Reading a nanobody interface on CheR

The surface this nanobody covers combines a helix bearing charged side chains and small alanines, a strand with exposed leucines and backbone available for pairing, and the edge of another helix. It belongs to the chemotaxis protein methyltransferase CheR from Gemmataceae. Every structure here, and every gain, loss or tie in binding, is a computed estimate rather than a measurement.

Target sequence: MTLVTVHTRPRVLCVDDNHDVADSAADLLDLHGFETRVCYDGQTALTLVVNFAPDICLIDLNMPGMDGDQVAAQLRDVGRPVVLVAVTAASDDRARRRIAAAGFDLHLVKPVDPRQLPTILTSIWPKMSEDAPGS

Starting nanobody: QLQLVESGGGLVQAGGSLRLSCTASGSVADMGWFRQGPGKEREFVAYIILSSGTTFYADSVKGRFTISRDNAKNTLYLQMNSLKSEDTAVYYCAAITESGGVYRNVWGKGTRVTVSS

Modelled complex:
Amino acid sequence: MTLVTVHTRPRVLCVDDNHDVADSAADLLDLHGFETRVCYDGQTALTLVVNFAPDICLIDLNMPGMDGDQVAAQLRDVGRPVVLVAVTAASDDRARRRIAAAGFDLHLVKPVDPRQLPTILTSIWPKMSEDAPGS
Amino acid sequence: QLQLVESGGGLVQAGGSLRLSCTASGSVADMGWFRQGPGKEREFVAYIILSSGTTFYADSVKGRFTISRDNAKNTLYLQMNSLKSEDTAVYYCAAITESGGVYRNVWGKGTRVTVSS
């Protein structure tokens, strides 16, 4: 069977230590055809990536104690394509290089209008089902 | 849609040189080179922010590799000198597009570099 996802609700894991932000993003995405889970720290995210098997991870890199590069590396190593979306307050040269080097597919600069998330994530969903970046 | 086309890979003896090229089909904010060696994770090699001209290099290639851009040709170059066997990898061109605070990473298909001892 091909890995093309034609009509399955894409699974999104929302990771943000701000509960209201994570919960609001997840609720809005659920209303727009995504299946969602939330968590509020990187360690829980690594557990959920196994148990929930997300297609997309939306990760706020501005969380206490979180090494986004290490989390991204572990998420890429799960043996199937996962689209990694970084959310940060920073857009300077060093931040842009760091996010690209960590292998994120998308970088959203805060503040993110949650009403735009369904459109943004839908734009990358068909790509992820057939053409994962190397690793 | 943005397309990246790499060229310049090949077989070369240790100590030798190669120049990789990557041509972008449209406007980009950043460009860079990454590589994936046999049985290894993809790693950062070199990067350039086009608006500022700021460049970054991985420690393992500093002094040996030079990233540069020809704006007229919309082409990114990686000059690789003093090549070592550990430089053997598939080299990927990467570019970042920007629209409305959304930065999207786009990858080329890669070009293979083999360094023989």
């Amino acid at each position: 069977m091909t890995l093309v996802t034609v009509h399955t609700r894409p699974r999104v894991l929302c990771v943000d230590d701000n509960h209201d932000v994570a919960d609001s993003a997840a609720d809005l995405l659920d209303l727009h055809g995504f299946e969602t889970r939330v968590c509020y720290d990187g360690q829980t995210a690594l557990t959920l990536v196994v148990n929930f098997a997300p297609d997309i991870c939306l990760i706020d890199l501005n969380m206490p104690g979180m090494d986004g590069d290490q989390v991204a590396a572990q998420l890429r190593d799960v043996g199937r394509p996962v689209v990694l979306v970084a959310v940060t307050a920073a857009s300077d040269d060093r931040a842009r290089r760091r996010i690209a080097a960590a292998g994120f597919d998308l970088h959203l600069v805060k503040p993110v209008d949650p009403r735009q998330l369904p459109t943004i994530l839908t734009s990358i969903w068909p790509k992820m089902s057939e053409d994962a970046p190397g690793s | 849609q943005l397309q990246l086309v790499e060229s310049g890979g090949g077989l070369v003896q240790a100590g030798g040189s190669l120049r990789l090229s990557c041509t972008a089909s449209g406007s980009v904010a950043d460009m860079g080179w990454f590589r994936q060696g046999p049985g290894k994770e993809r790693e950062f090699v070199a990067y350039i922010i086009l608006s500022s001209g700021t460049t970054f290099y991985a420690d393992s290639v500093k002094g040996r590799f030079t990233i540069s851009r020809d704006n007229a040709k919309n082409t990114l170059y990686l000059q690789m000198n003093s090549l070592k066997s550990e430089d053997t990898a598939v080299y990927y061109c990467a570019a970042i597009t920007e629209s409305g605070g959304v930065y999207r990473n786009v990858w080329g298909k890669g070009t293979r570099v083999t360094v023989s001892s």

Numbering runs sequentially along each chain and follows no antibody convention. Mutations are always in the binder, and each design is compared with the baseline, the best design so far.

1. Q: Ile49, in the binder's CDR2 loop, rests against Asp93 and Arg96 on the target helix. Would you expect p.Ile49Leu to loosen the binder's hold? A: Yes, the predicted hold is far looser. The variant has no reliable bound pose, so its contacts are unknown. Since leucine and isoleucine are equal in size, the position of the branch probably matters.

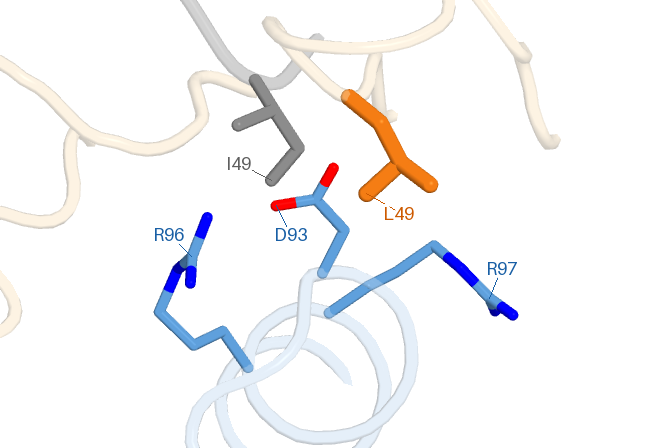
The p.Ile49Leu site, with the old side chain in gray, the new one in orange, and target Asp93, Arg96 and Arg97 in blue. In every panel, a dashed line is a polar contact in that particular model; the description keeps to bonds found in a majority of the models.

2. Q: Binder Tyr103, in CDR3, lies against target Arg96, His107 and Val109 and shares a backbone hydrogen bond with His107. Does p.Tyr103Gly, combined with p.Ile49Tyr beside target Asp93 and Arg96, outperform the baseline at binding? A: No, it is predicted to underperform badly. No convincing complex emerges. Glycine removes a large packing surface and tyrosine may crowd the helix, but this design cannot separate the two effects.

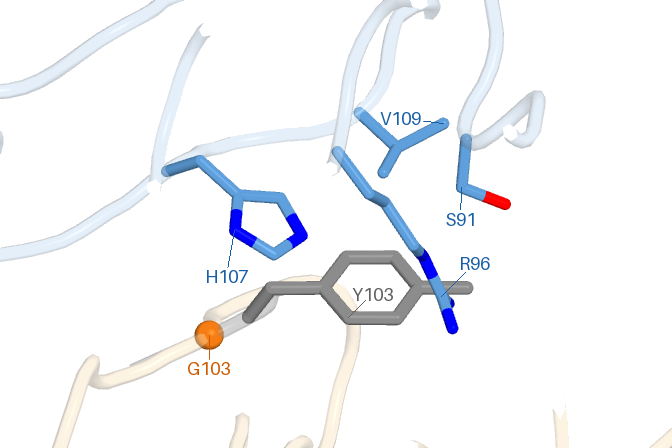
The p.Tyr103Gly site with target Ser91, Arg96, His107 and Val109.

3. Q: Binder Thr54, in CDR2, hydrogen-bonds to target Asp93, while Val102 in CDR3 touches Leu106 and Leu108 on the target strand. Do p.Thr54Asn and p.Val102Ile cost us anything in binding? A: No, predicted binding improves, and both enter the baseline. Asn54 keeps the hydrogen bond, and Ile102 reaches target Ile120 as well as both leucines. Fuller hydrophobic packing is a plausible reason, although either mutation could be responsible.

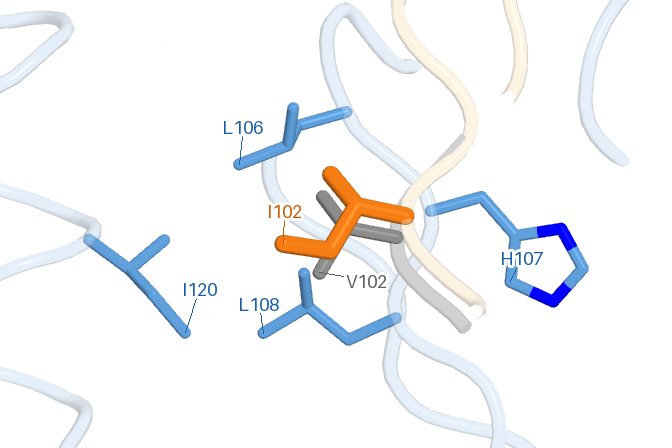
The p.Val102Ile site with target Leu106, His107, Leu108 and Ile120.

4. Q: Binder Phe56, at the far end of CDR2, leans on target Asp93 and Arg97. Does p.Phe56Tyr reduce affinity? A: Yes, it reduces the computed affinity. Tyrosine keeps both contacts and adds a hydrogen bond to Asp93, so the contacts do not explain the loss. An added hydrogen bond need not repay the cost of taking polar groups out of water.

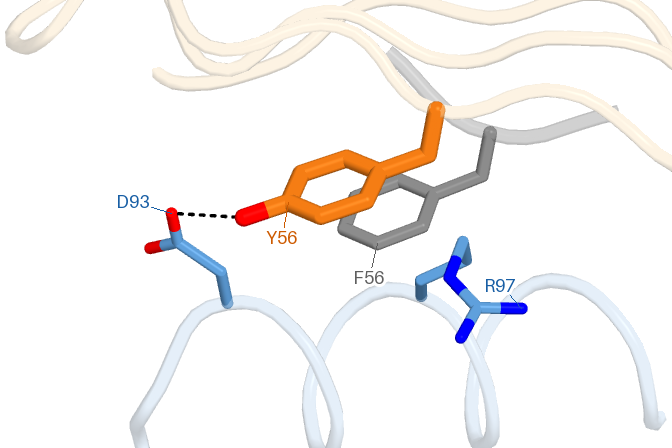
The p.Phe56Tyr site with target Asp93 and Arg97.

5. Q: Binder Ile96, near the start of CDR3, only grazes target Ala100. Would you expect p.Ile96Thr to loosen the hold? A: No, the modelled hold tightens, and Thr96 is carried forward. Threonine makes no lasting target contact, but binder Arg104 gains a hydrogen bond to target Ser123. The benefit may be indirect, arising from the way the loop settles.

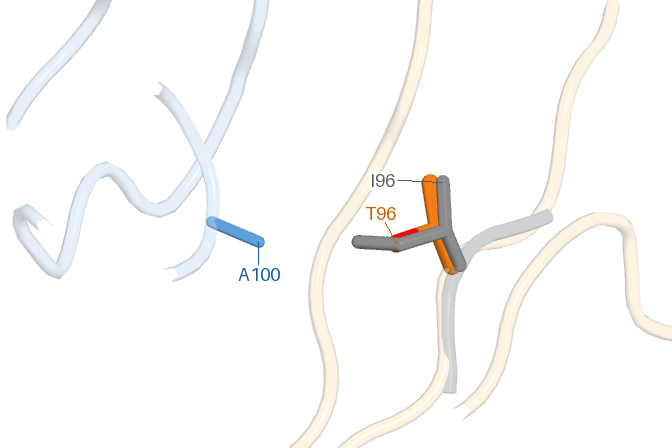
The p.Ile96Thr site with target Ala100.

6. Q: Binder Tyr103 spans Arg96 on the target helix and His107 and Val109 on the strand. Does the p.Tyr103Ala variant outperform the baseline? A: No, its predicted binding falls far short. It finds no dependable pose. With no second mutation involved, this suggests that the tyrosine side chain is an anchor that a methyl group cannot replace.

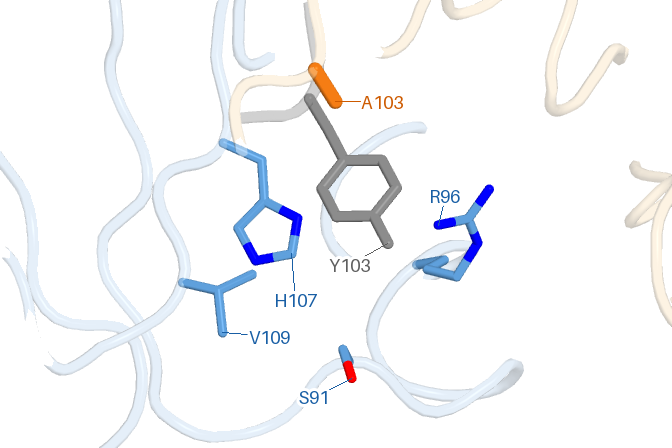
The p.Tyr103Ala site with target Ser91, Arg96, His107 and Val109.

7. Q: Binder Tyr47, at the start of CDR2, covers target Arg97 and Ala100, while binder Phe56 here meets target Asp93, Arg94 and Arg97. Do p.Tyr47Ile and p.Phe56Ala cost us anything? A: Yes, a great deal of predicted binding is lost. Both new side chains touch only Arg97. Binder Ile49 also picks up that arginine, but binder Phe44 loses it, and binder Phe34 parts from target Ala100. Removing both rings probably unsettles packing along the helix, though each mutation's share is unknown.

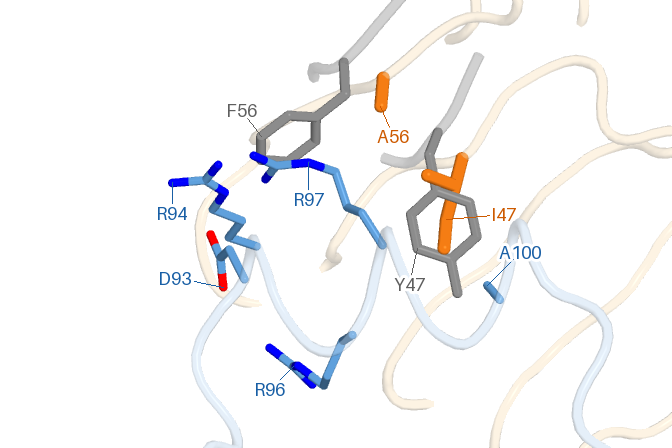
The p.Tyr47Ile and p.Phe56Ala sites with target Asp93, Arg94, Arg96, Arg97 and Ala100.

8. Q: The ring of binder Tyr103 sits against target Arg96, His107 and Val109. Does p.Tyr103Arg reduce affinity? A: Yes, the expected affinity drops. Arginine retains the backbone bond to His107 and still touches Arg96, but its side chain no longer packs against the strand. It also brings positive charge close to the target arginine, and repulsion likely adds to the loss.

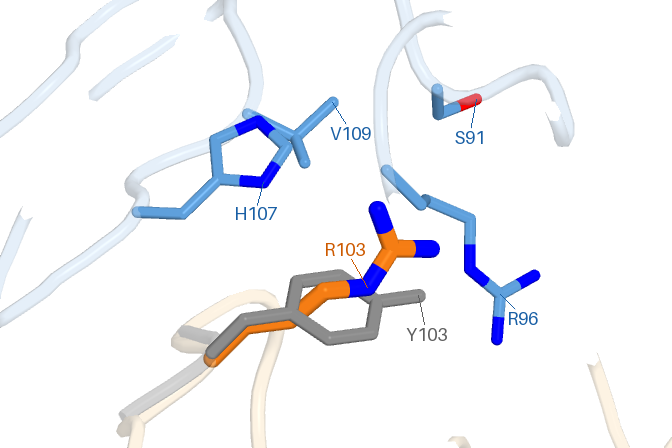
The p.Tyr103Arg site with target Ser91, Arg96, His107 and Val109.

9. Q: Binder Asn105, late in CDR3, hydrogen-bonds to the backbone of Phe104 in a target loop. It also touches target Asp105 and pairs with it backbone to backbone. Would you expect p.Asn105Met to loosen the hold? A: No, the predicted hold becomes much tighter, and Met105 joins the baseline. Methionine gives up the Phe104 bond, keeps both interactions with Asp105 and reaches target Ala100. Covering that small nonpolar side chain appears to be worth more than the lost hydrogen bond.

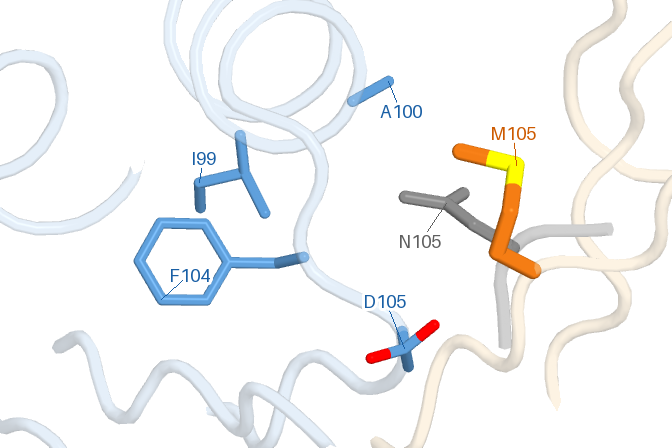
The p.Asn105Met site with target Ile99, Ala100, Phe104 and Asp105.

10. Q: A larger ring can replace binder Tyr103 where it meets target Arg96, His107 and Val109. Does the p.Tyr103Trp variant outperform the baseline? A: No, it is computed to underperform by a wide margin. Tryptophan keeps the backbone bond and the packing against Arg96 and His107, but misses Val109. Its double ring may fit the space poorly, although the contacts alone hardly explain so large a drop.

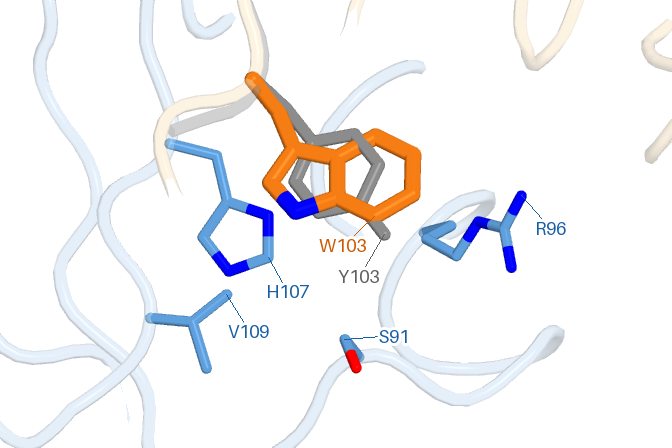
The p.Tyr103Trp site with target Ser91, Arg96, His107 and Val109.

11. Q: Binder Ser52, in CDR2, forms a hydrogen bond with target Asp93. Does p.Ser52Asn cost us anything in binding? A: Yes, the predicted cost is large. Asparagine bonds to Asp93 too, so the contacts leave this unexplained. One possibility is that the short loop accommodates a small hydroxyl more easily than a longer amide.

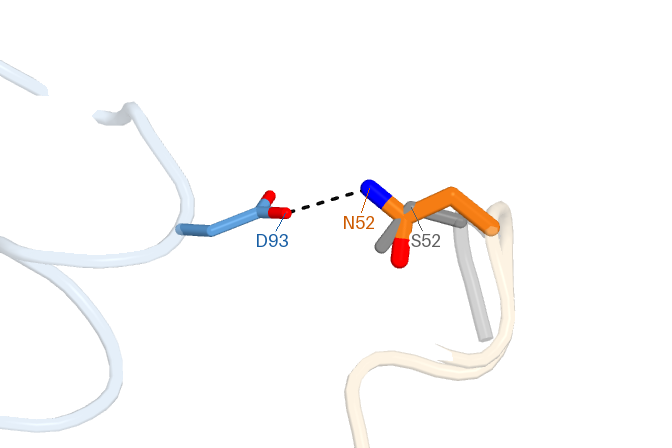
The p.Ser52Asn site with target Asp93.

12. Q: Binder Ile49 nestles against target Asp93 and Arg96. Does p.Ile49Tyr, now on its own, reduce affinity? A: Yes, modelled affinity falls sharply. The binder cannot be placed with confidence, even with Tyr103 intact. Taken with the leucine result, this suggests a closely fitted site that prefers isoleucine's compact shape, branched near the backbone.

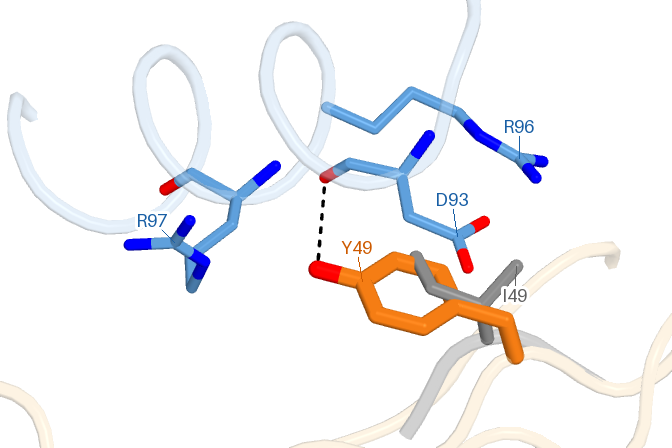
The p.Ile49Tyr site with target Asp93, Arg96 and Arg97.

13. Q: Histidine offers a smaller ring where binder Tyr103 contacts target Arg96, His107 and Val109. Would you expect p.Tyr103His to loosen the hold? A: Yes, it is predicted to loosen. Only the backbone bond to His107 survives at this position, and binder Arg104 loses its bond to target Ser123. Histidine seems too short and polar to bridge the helix and strand.

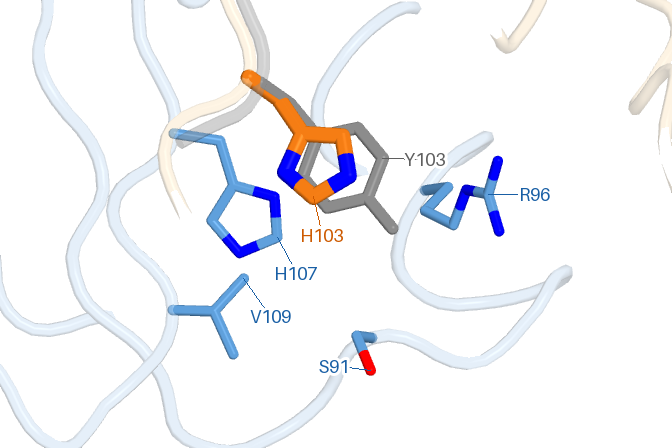
The p.Tyr103His site with target Ser91, Arg96, His107 and Val109.

14. Q: Binder Asp30, in CDR1, forms a salt bridge with target Arg96, which binder Tyr103 touches along with target His107 and Val109. Does a design with p.Asp30Gln and p.Tyr103Phe outperform the baseline? A: No, its predicted binding is far poorer. There is no trustworthy pose to inspect. The missing charge, the missing hydroxyl or both could be responsible, so phenylalanine alone cannot be judged.

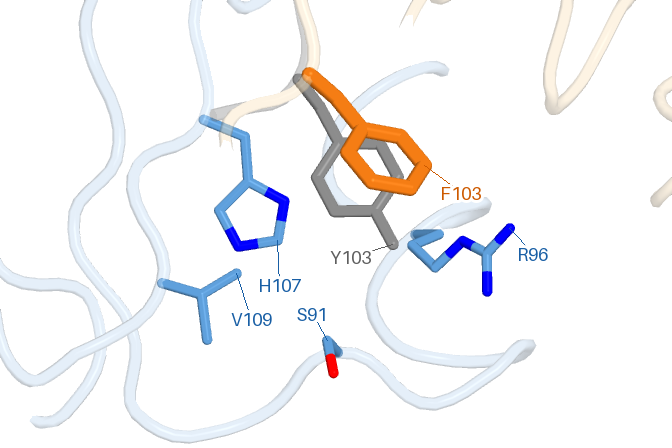
The p.Tyr103Phe site, with the variant laid onto the earlier design's pose, beside target Ser91, Arg96, His107 and Val109.

15. Q: Binder Phe56 lies across target Asp93 and Arg97. Does p.Phe56Met cost us anything? A: Yes, computed binding declines. Methionine keeps Arg97 and exchanges Asp93 for target Ala101. Binder Ile49 gains contact with Arg97, but binder Phe44 and Tyr47 lose it, and binder Phe34 loses target Ala100. A rigid ring may support the neighbouring aromatic side chains better than a flexible chain does.

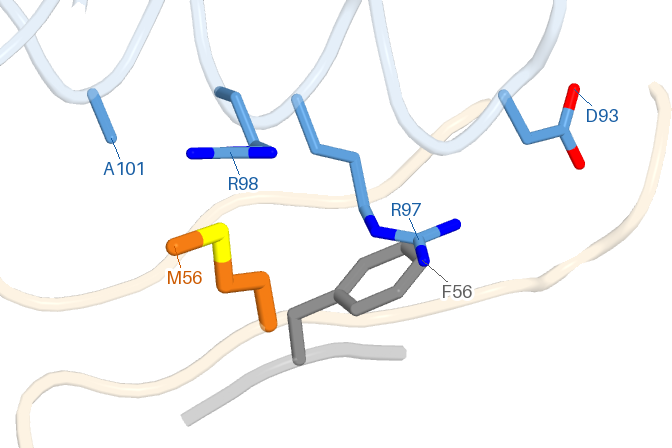
The p.Phe56Met site with target Asp93, Arg97, Arg98 and Ala101.

16. Q: Binder Ile102 touches target Leu106, Leu108 and Ile120, while binder Met105 meets target Ala100 and Asp105. Does restoring the starting residues, through p.Ile102Val and p.Met105Asn, reduce affinity? A: Yes, predicted affinity drops greatly. Valine reaches only Leu108. Asparagine keeps the Asp105 interactions and recovers the bond to target Phe104, but lets go of Ala100. The combined loss is consistent with nonpolar packing being valuable along CDR3.

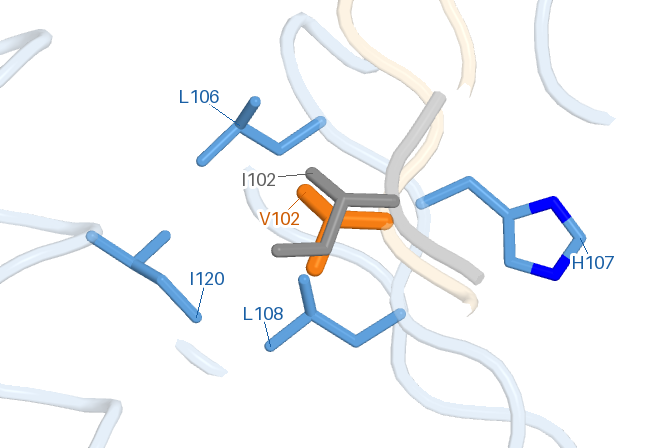
The p.Ile102Val site with target Leu106, His107, Leu108 and Ile120.

17. Q: Binder Phe56 still contacts target Asp93 and Arg97, but the baseline has acquired Thr96 and Met105 since design 4. Would you expect p.Phe56Tyr to loosen the hold now? A: No, the predicted hold is about the same, and the baseline keeps phenylalanine. Tyrosine touches only Arg97 this time, with no bond to Asp93. The contacts do not explain the milder result, but a mutation's effect may depend on the rest of the binder.

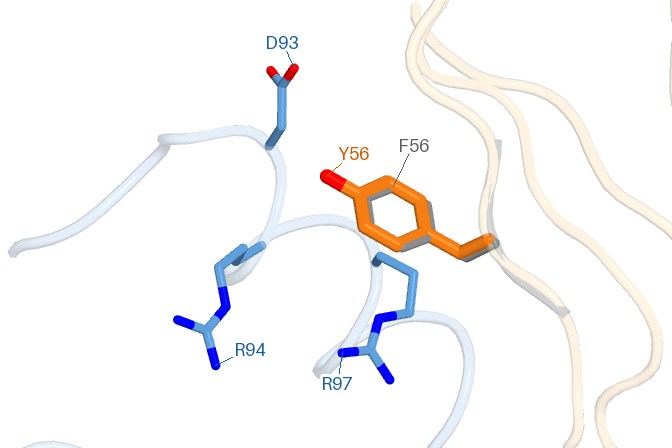
The p.Phe56Tyr site with target Asp93, Arg94 and Arg97.

The best overall is design 9, which carries p.Thr54Asn, p.Ile96Thr, p.Val102Ile and p.Asn105Met. It is predicted to bind far better than the starting nanobody, and its interface is modelled with confidence.

Final sequence: QLQLVESGGGLVQAGGSLRLSCTASGSVADMGWFRQGPGKEREFVAYIILSSGNTFYADSVKGRFTISRDNAKNTLYLQMNSLKSEDTAVYYCAATTESGGIYRMVWGKGTRVTVSS

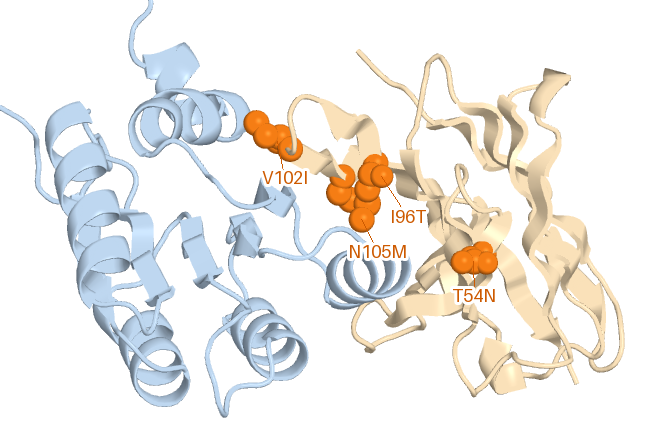
The whole final complex, with the target in pale blue, the binder in pale orange, and side chains that differ from the start as orange spheres.

Along the target helix, the predictions favor closely fitted packing edged by polar contacts. Binder Ile49 fits against target Asp93 and Arg96, while binder Ser52 and Asn54 hydrogen-bond to Asp93. Binder Asp30 supplies a negative charge opposite Arg96, although its contribution is not isolated. The binder's aromatic Phe34, Phe44, Tyr47 and Phe56 together cover target Arg97, Ala100 and Ala101, with tyrosine at position 56 a tie at best.

Around the target strand, the predictions favor backbone pairing through binder positions 101, 103 and 105, with tyrosine at 103 bridging helix and strand. They also favor nonpolar side chains with enough reach: Met105 for target Ala100 and, probably, Ile102 for target Leu106, Leu108 and Ile120. Threonine is preferred to isoleucine at binder position 96, perhaps because it helps binder Arg104 meet target Ser123.

The predicted changes to avoid in the binder are reshaping Ile49, lengthening Ser52 to asparagine, stripping the ring from position 56 alone or along with that at 47, and replacing Tyr103 with a much smaller, bulkier or positively charged side chain.